Q: The target is a DUF6894 domain-containing protein from Methylobacteriaceae, or possibly one domain of it: MTIFHFELCRNGERIGPTETRDCPDCGMAFRAARDMIRSLREEDCLPNGAREHTLRVSYVDHSLLFDLPFDLRI

The starting binder is an antibody Fv: VH: EVQLVQSGAEVKKPGSSVKVSCKASGYTFTDHFISWVRQAPGQGLEWMGEIDPEDGETYYAQKFQGRVTITADESTSTAYMELSSLRSEDTAVYYCARPVNKRYALGYWGQGTLVTVSS VL: NFMLTQPHSVSESPGKTVTISCTRSSGSFFFQPAQWYQQRPGSAPTTVIYRNYKRPSGVPDRFSGSIDSSSNSASLTISGLKTEDEADYYCQSADFSHHYAVFGGGTKLTVL

The two are predicted to dock like this:
């Protein structure tokens, strides 16, 4: 299990708090991120809509793993 | 008008199973998950699980994993919750609920179904 | 799983304002919003707030919701209290990545 940071960004800048998630590996971290993007979008939880947002996923030392756009189709 | 109408009260013996139905109307059945929530007498609400009627995918609370089965019949717009190996602690009112949007944020509730488990 | 913690009971006089709190043990209401349900004795729950602050059609605007990221809490505020507001109130939220939902233990509101 590895701890990852999940951050909502708008135009490259973090908005709101950093979330931590414990995932078995980076593949499962990607699935978690995809599920979060889908639900945040489907439940209309994004300020100013999805277009300007990314979900940034990093390791605990803040090295970047993914920077996923909210129009991701997975 | 969105409506969720549940089957009637049941009295069951320990060790048996119960299957509660939830007939949905007033919306496109496959556009929204159906969640099941129970409430024991004098107790709070407890999330049991949910189903996406579009593809039949289910998710269950850990406490009920292995005893609960949630299904959906698109042709009748009806969801079902089956709880097996009943115990007296399973005596509760069982609710189905539909979200406001796709999932999680519940907006519409069934009338509830009392299931009594007694020997 | 995360937990949602509510006070067991709150009370206030008609015409006054009451706030019911809901504290989240892990994750945040920013990512996974809070819902609030009202349940009168003998009745099914009804939804009074969803997505932290939205009211379903028919819910009066004296019901409002908010969150506080510093304390990781959500709040239901009821202003202009009426005797009909006497009920049990439940907060609820989800974990979007692990696909489950959780209810708080409930708060009994008494209108004196």
């Amino acid at each position: 299990m590895t701890i990852f940071h999940f951050e909502l960004c708008r135009n490259g800048e973090r908005i709101g708090p950093t979330e931590t998630r414990d995932c078995p590996d980076c593949g499962m971290a990607f699935r978690a991120a995809r599920d979060m993007i889908r639900s945040l979008r489907e439940e209309d939880c994004l300020p100013n809509g999805a277009r300007e947002h990314t979900l940034r996923v990093s390791y605990v030392d803040h090295s970047l793993l993914f920077d996923l756009p909210f129009d991701l189709r997975i | 008008e969105v409506q969720l109408v549940q089957s009637g009260a049941e009295v069951k013996k320990p060790g048996s199973s119960v299957k509660v139905s939830c007939k949905a109307s007033g919306y496109t059945f496959t556009d929204h998950f159906i969640s099941w929530v129970r409430q024991a007498p004098g107790q709070g609400l407890e999330w049991m699980g949910e189903i996406d009627p579009e593809d039949g995918e289910t998710y269950y609370a850990q406490k009920f994993q292995g005893r609960v089965t949630i299904t959906a019949d698109e042709s009748t717009s009806t969801a079902y919750m089956e709880l097996s190996s009943l115990r007296s602690e399973d005596t509760a009112v069982y609710y189905c609920a539909r979200p406001v949007n796709k999932r999680y944020a519940l907006g519409y509730w069934g009338q509830g179904t009392l299931v009594t488990v007694s020997s | 799983n995360f937990m949602l913690t509510q006070p067991h009971s709150v009370s206030e006089s008609p015409g006054k304002t009451v706030t019911i709190s809901c504290t989240r043990s892990s994750g945040s209401f920013f990512f996974q919003p809070a819902q609030w349900y009202q349940q009168r004795p003998g009745s099914a729950p009804t939804t009074v707030i969803y997505r932290n602050y939205k009211r379903p059609s028919g819910v009066p605007d004296r019901f409002s919701g908010s969150i506080d990221s510093s304390s990781n809490s959500a709040s239901l505020t009821i202003s202009g209290l009426k005797t009909e507001d006497e009920a049990d109130y439940y907060c609820q939220s989800a974990d979007f990545s692990h696909h489950y939902a959780v209810f708080g233990g409930g708060t009994k509101l008494t209108v004196l």

Where do they meet?

A: The target offers a helical face running from Ala32 to Glu43, strand residues including Leu8, Glu19, Arg21 and Leu55, and loops around Pro17 and Asp44. VL covers most of this site, while VH reaches target Glu42 and Glu43 through CDR-H3. Numbering is sequential along each chain. All structures and outcomes here are computed predictions, untested by experiment.

Q: With the starting design as the reference, what does VL phenylalanine 30 to valine do in CDR-L1?

A: The calculation strongly disfavors it. VL Phe30 lies against target Leu8, Ile15, Gly16 and Pro17, and with valine no reliable binding pose emerges. In this setting, the smaller side chain may cover too little of that mostly nonpolar patch.

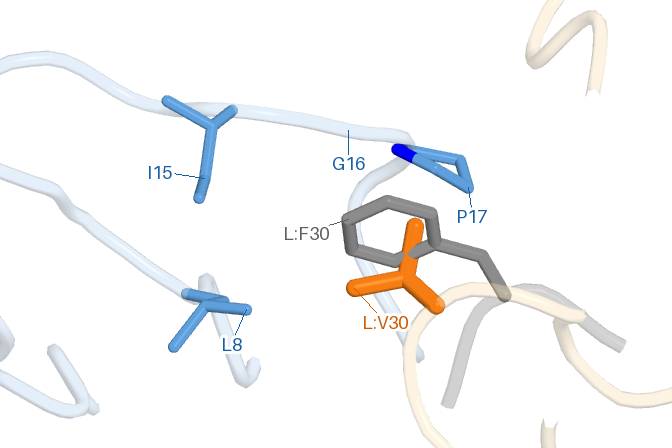
VL phenylalanine 30 to valine, with the old side chain gray, the new one orange, and target Leu8, Ile15, Gly16 and Pro17 blue. Only one of the repeated predictions is pictured each time, with dashes for its possible hydrogen bonds; some don't hold up in repeat predictions, and the text doesn't count them.

Q: What about VL serine 97 to alanine, in CDR-L3?

A: It scores far above the reference and replaces it. Both side chains rest on target Ala32, so removing the hydroxyl probably gives a better match to that nonpolar neighbor. Elsewhere, VL Arg51 gains contact with target Cys45, and VL Ser69 with target Pro17.

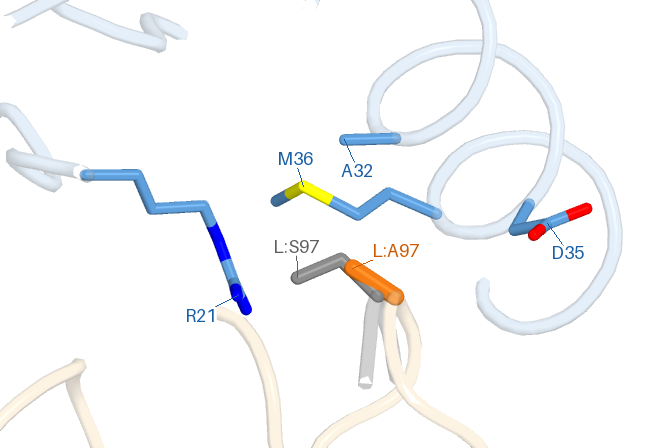
VL serine 97 to alanine, beside target Arg21, Ala32, Asp35 and Met36.

Q: And VL tyrosine 53 to aspartate, in CDR-L2?

A: The predicted effect is positive, and this candidate becomes the reference, keeping VL Ala97. Neither the tyrosine nor the aspartate touches the target consistently, so the contacts do not explain the gain.

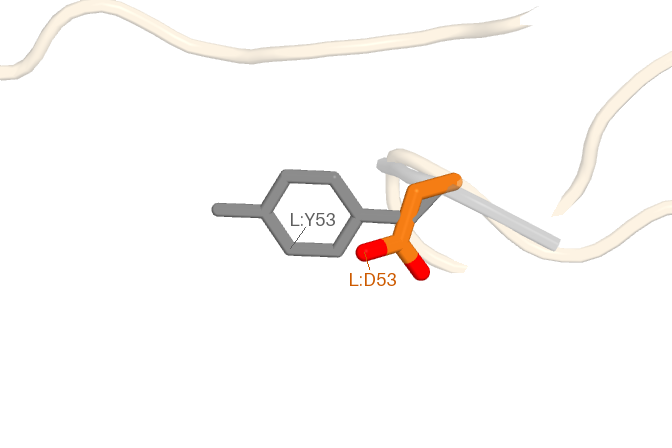
VL tyrosine 53 to aspartate, with no target residue near enough to show.

Q: How does VL phenylalanine 30 to leucine fare?

A: It is expected to be a much weaker binder. The ring's packing against target Leu8 and the Ile15 to Pro17 loop gives way to a complex that cannot be modelled with confidence. Leucine is nonpolar too, which suggests that hydrophobicity alone cannot replace the ring in this version of CDR-L1.

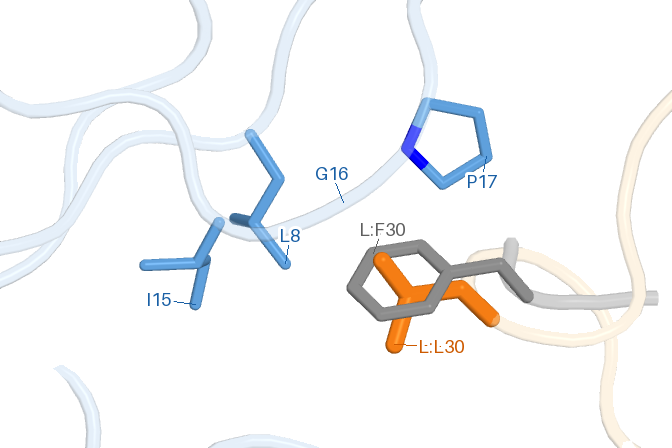
VL phenylalanine 30 to leucine, beside target Leu8, Ile15, Gly16 and Pro17.

Q: Suppose a candidate combines VH asparagine 101 to arginine, VL glutamine 32 to glycine and VL histidine 98 to leucine?

A: The set is predicted to be neutral, so the reference stays. VH Asn101 leans on target Glu43, whereas the arginine also reaches Asp44 and hydrogen bonds to the Glu42 backbone. Glycine gives up the hydrogen bonds from VL Gln32 to target Glu19 and Arg21, and VL residue 98 only grazes Arg21 in either form. Gains and losses may cancel.

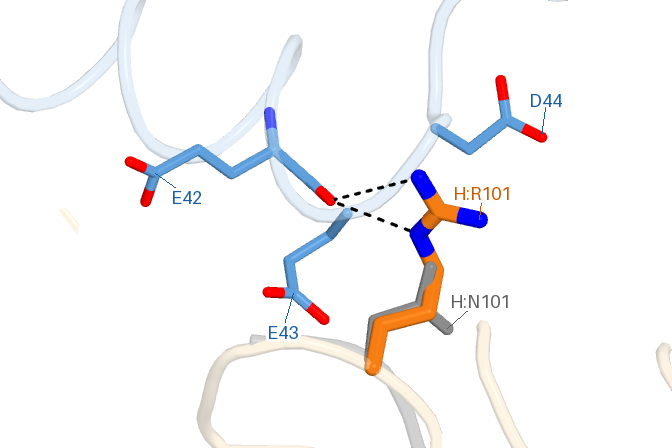
VH asparagine 101 to arginine, beside target Glu42, Glu43 and Asp44.

Q: What of VH arginine 103 to glutamine, VH tyrosine 104 to leucine and VL phenylalanine 31 to leucine?

A: Together they score far below the reference. VH Gln103 keeps the backbone hydrogen bond to target Glu43 and adds a bond to Ser39, while VH Leu104 loses only a faint touch on that serine. VL Leu31 still meets target Leu8, Glu19 and Met36, but no longer Glu7, Leu40 or Leu55. Poorer filling of this largely hydrophobic patch is a plausible cause, though no swap is isolated.

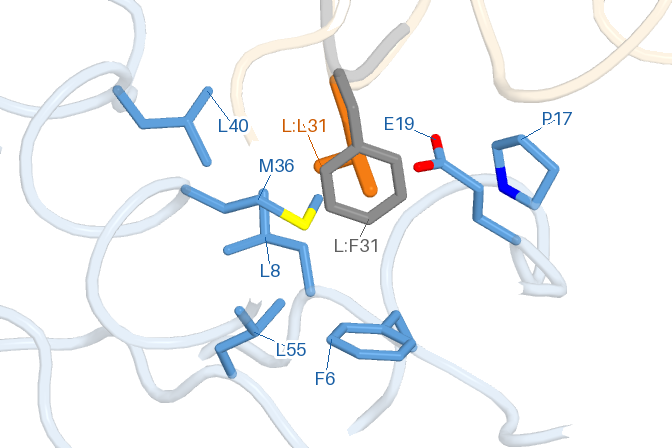
VL phenylalanine 31 to leucine, among target residues including Leu8, Met36, Leu40 and Leu55.

Q: What does VL glutamine 32 to glycine do alone?

A: It is predicted to be deleterious. The hydrogen bonds to target Glu19 and Arg21 disappear, VL Pro33 leaves target Cys45, and VL Arg24 comes near the similarly charged target Arg21. New packing by VL Phe96 on target Glu43 and VL Ala97 on target Met36 apparently fails to compensate.

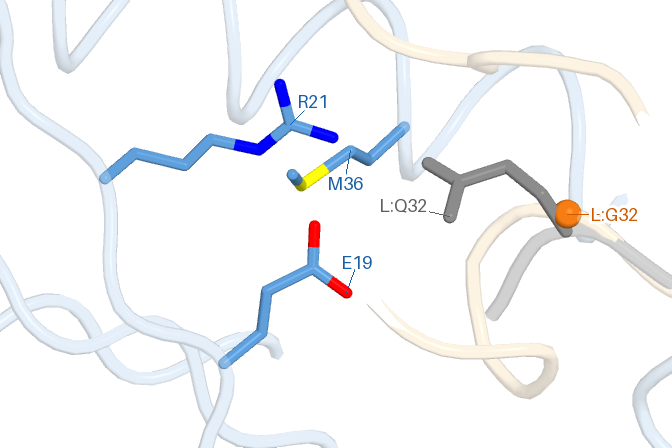
VL glutamine 32 to glycine, beside target Glu19, Arg21 and Met36.

Q: And VH lysine 102 to asparagine, in CDR-H3?

A: The predicted effect is strongly negative. The lysine lies along target Glu42, and its backbone hydrogen bonds to Glu43. Asparagine bonds to target Ser39 instead, and the binder shifts, with VH Arg103 trading its bond to target Glu43 for a salt bridge to Asp35. A long, positive side chain may help position the loop at this acidic end of the helix.

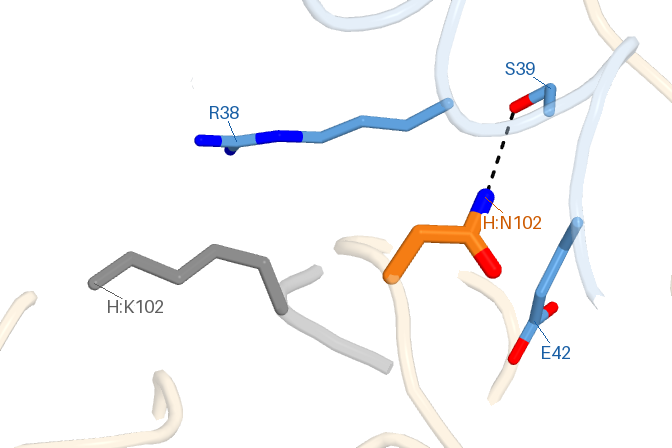
VH lysine 102 to asparagine near target Arg38, Ser39 and Glu42, with the old binder overlaid on the new pose.

Q: How about VL phenylalanine 96 to histidine, in CDR-L3?

A: This swap is heavily disfavored by the calculation. VL Phe96 sits on target Met36, Ser39 and Leu40, and the histidine candidate has no dependable pose. A smaller, more polar ring probably suits this greasy stretch of helix poorly.

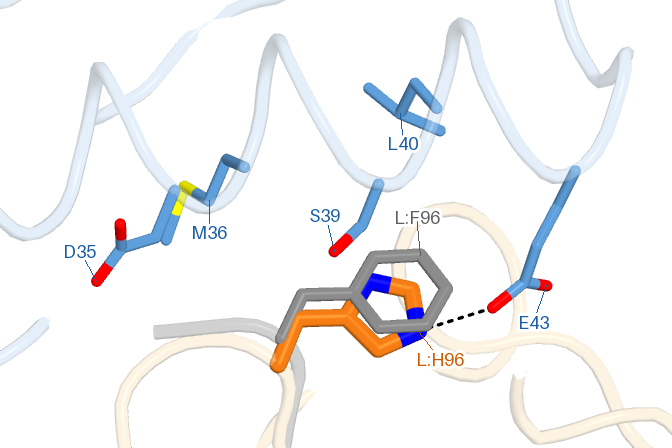
VL phenylalanine 96 to histidine, facing target residues including Met36, Ser39 and Leu40.

Q: What happens with VL phenylalanine 31 to tyrosine, VL phenylalanine 96 to arginine and VL tyrosine 100 to proline?

A: A far weaker binder is expected. VL Tyr31 hydrogen bonds to the target backbone at Leu8 and Pro17 but loses Leu40 and Leu55. VL Arg96 bonds to target Ser39 and forms a salt bridge with Glu43, giving up Met36 and Leu40. VL residue 100 makes no lasting contact either way. The backbone bonds from VH Lys102 and Arg103 to target Glu43 also go, as does that from VL Ser28 to target Glu19. The new polar contacts seem a poor exchange, although the swaps cannot be judged separately.

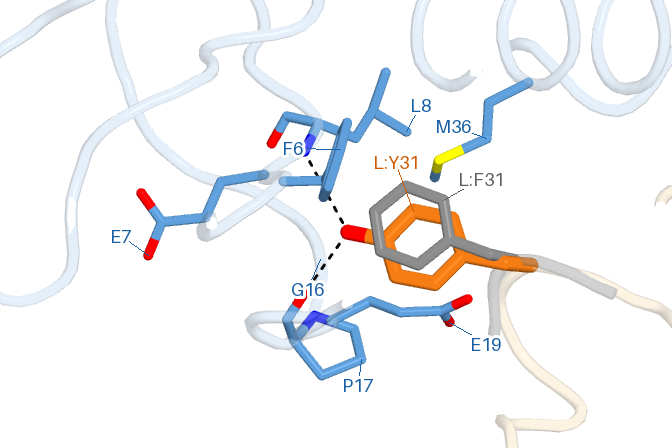
VL phenylalanine 31 to tyrosine, among target residues including Leu8, Pro17, Glu19 and Met36.

Q: And VL glycine 27 to lysine, VL serine 28 to valine and VL histidine 99 to arginine?

A: That candidate scores far below the reference. Beforehand, VL Gly27 just brushes target Glu19, VL Ser28 hydrogen bonds to it through backbone and side chain, and VL His99 packs against and bonds to target Asp35. Afterward, no trustworthy pose is found. Valine lacks the serine's hydroxyl and arginine differs from histidine in reach, but which swap matters is unresolved.

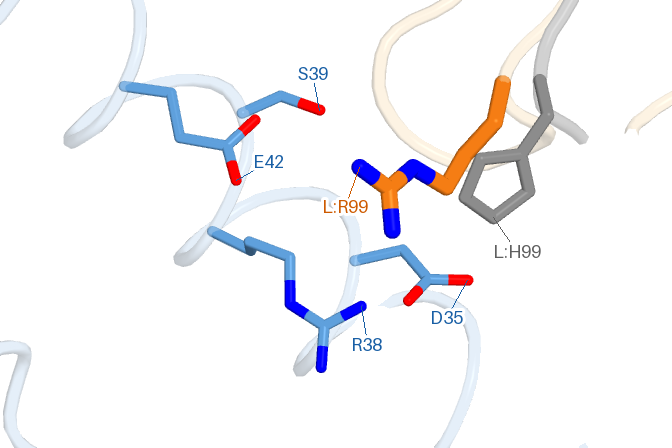
VL histidine 99 to arginine, beside target Asp35, Arg38, Ser39 and Glu42.

Q: What does VH phenylalanine 33 to tyrosine do in CDR-H1?

A: It scores about level with the reference and is not carried forward. Neither ring engages the target steadily, so the added hydroxyl presumably has little to act on.

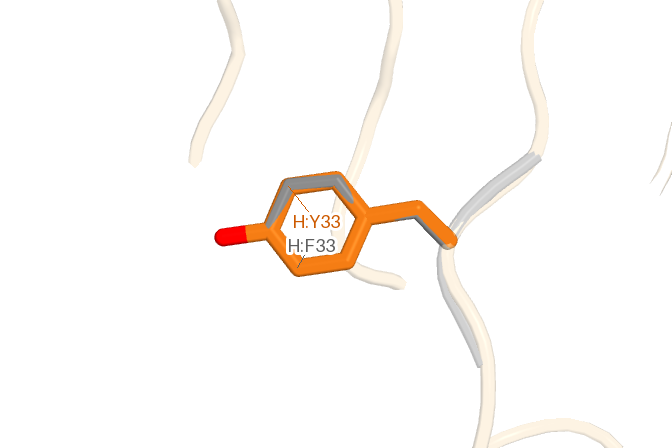
VH phenylalanine 33 to tyrosine, with no target residue near enough to show.

Q: What about VL phenylalanine 30 to valine, VL glutamine 32 to glycine and VL histidine 98 to leucine together?

A: The combination is favored by the calculation and becomes the reference. VL Val30 keeps target Leu8 and Pro17 but lets go of Ile15 and Gly16. VL Gly32 loses the bonds to target Glu19 and Arg21, and VL Leu98, like the histidine, scarcely reaches Arg21. Meanwhile VL Phe31 exchanges target Glu7 for Phe6, VL Arg51 gains a bond to the target Asp44 backbone, and VL Arg24 again approaches target Arg21.

The valine swap alone is deleterious in the starting design, as is the glycine swap alone in a later reference, so their effects appear to depend on context. Glycine might let CDR-L1 settle differently around a smaller residue 30, but the contacts do not establish this, and VL Leu98 may also contribute.

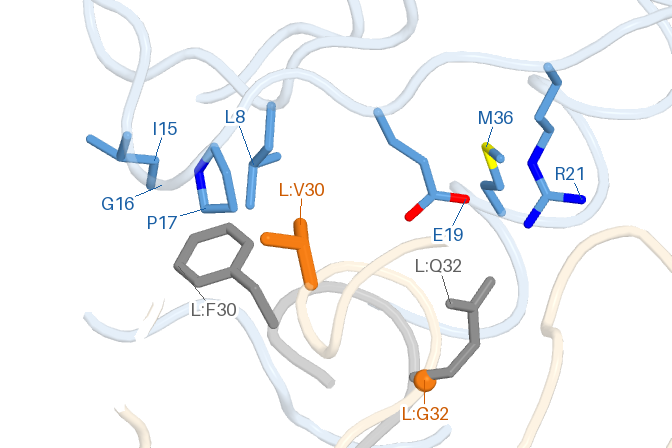
VL phenylalanine 30 to valine and VL glutamine 32 to glycine, near target residues including Leu8, Pro17, Glu19 and Arg21.

Q: How does VL phenylalanine 96 to isoleucine compare?

A: It is predicted to be severely deleterious. In this reference the ring spans target Met36, Ser39, Leu40, Glu43 and Cys45, and with isoleucine the binder cannot be placed reliably. Since histidine also fares badly, the position seems to need a side chain that is both broad and nonpolar.

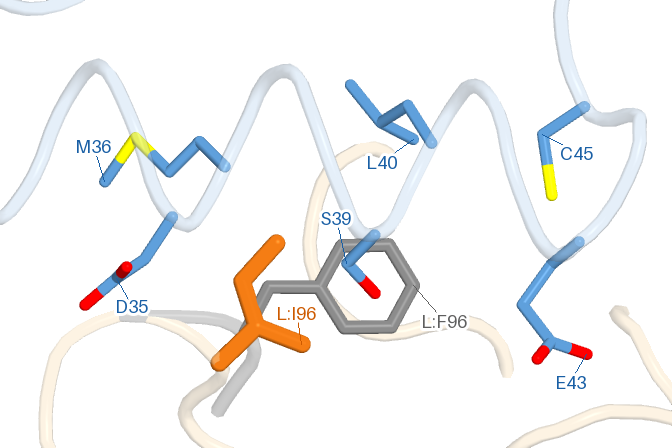
VL phenylalanine 96 to isoleucine, facing target residues including Met36, Ser39, Leu40, Glu43 and Cys45.

Q: And VH lysine 102 to valine?

A: The predicted effect is large and negative. Lysine engages target Glu42 and Glu43, whereas valine leaves the pose uncertain. Like asparagine, valine is shorter and uncharged, which fits a need for reach, positive charge or both.

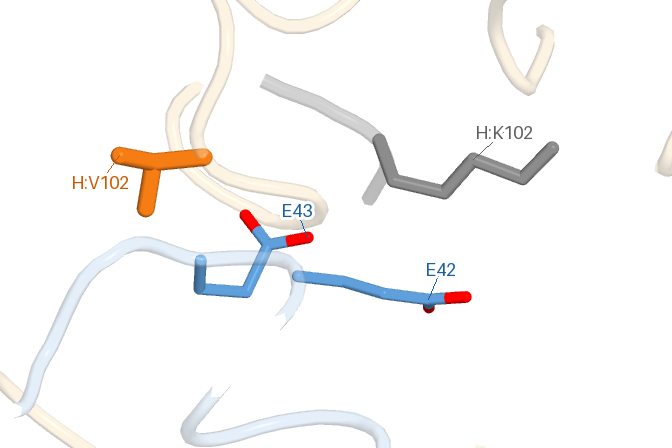
VH lysine 102 to valine near target Glu42 and Glu43, with the variant overlaid on the earlier design's pose.

Q: Which candidate ranks highest overall?

A: It is the one carrying VL Val30, Gly32, Asp53, Ala97 and Leu98, with VH unchanged. It scores far above the starting design, and its interface is predicted with confidence.

Its sequence is: VH: EVQLVQSGAEVKKPGSSVKVSCKASGYTFTDHFISWVRQAPGQGLEWMGEIDPEDGETYYAQKFQGRVTITADESTSTAYMELSSLRSEDTAVYYCARPVNKRYALGYWGQGTLVTVSS VL: NFMLTQPHSVSESPGKTVTISCTRSSGSFVFGPAQWYQQRPGSAPTTVIYRNDKRPSGVPDRFSGSIDSSSNSASLTISGLKTEDEADYYCQSADFALHYAVFGGGTKLTVL

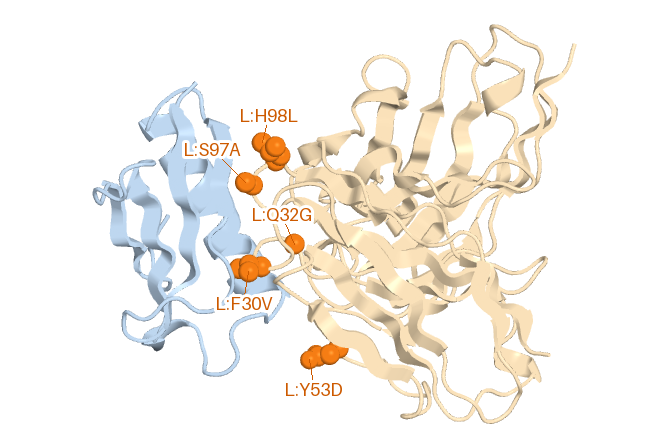
The whole final complex, with the target pale blue, the binder pale orange, and side chains that differ from the start as orange spheres.

Q: So what does this target want from a binder?

A: The predictions favor a nonpolar core built on VL Phe31 and Phe96. The former bridges the target's strands at Phe6, Leu8 and Leu55 to its helix at Met36 and Leu40, while the latter covers that helical face. Beside them, alanine is preferred to serine at VL 97, against target Ala32.

Around the core, the favored design meets the target's charged residues with polar partners. VH Lys102 lies along target Glu42, and its backbone and that of VH Arg103 bond to Glu43. VL Ser28 pairs with target Glu19, VL His99 with target Asp35, VL Arg51 with target Asp44, and VL Asp95 with target Arg21, although none of these VL residues is varied alone.

The calculation argues against smaller or more polar side chains at VL 96 and short, neutral ones at VH 102. It also disfavors both combinations that replace VL Phe31. Shrinking VL 30 or VL 32 separately is disfavored, yet VL Val30 and Gly32 with Leu98 are favored, so those positions are best judged as a set.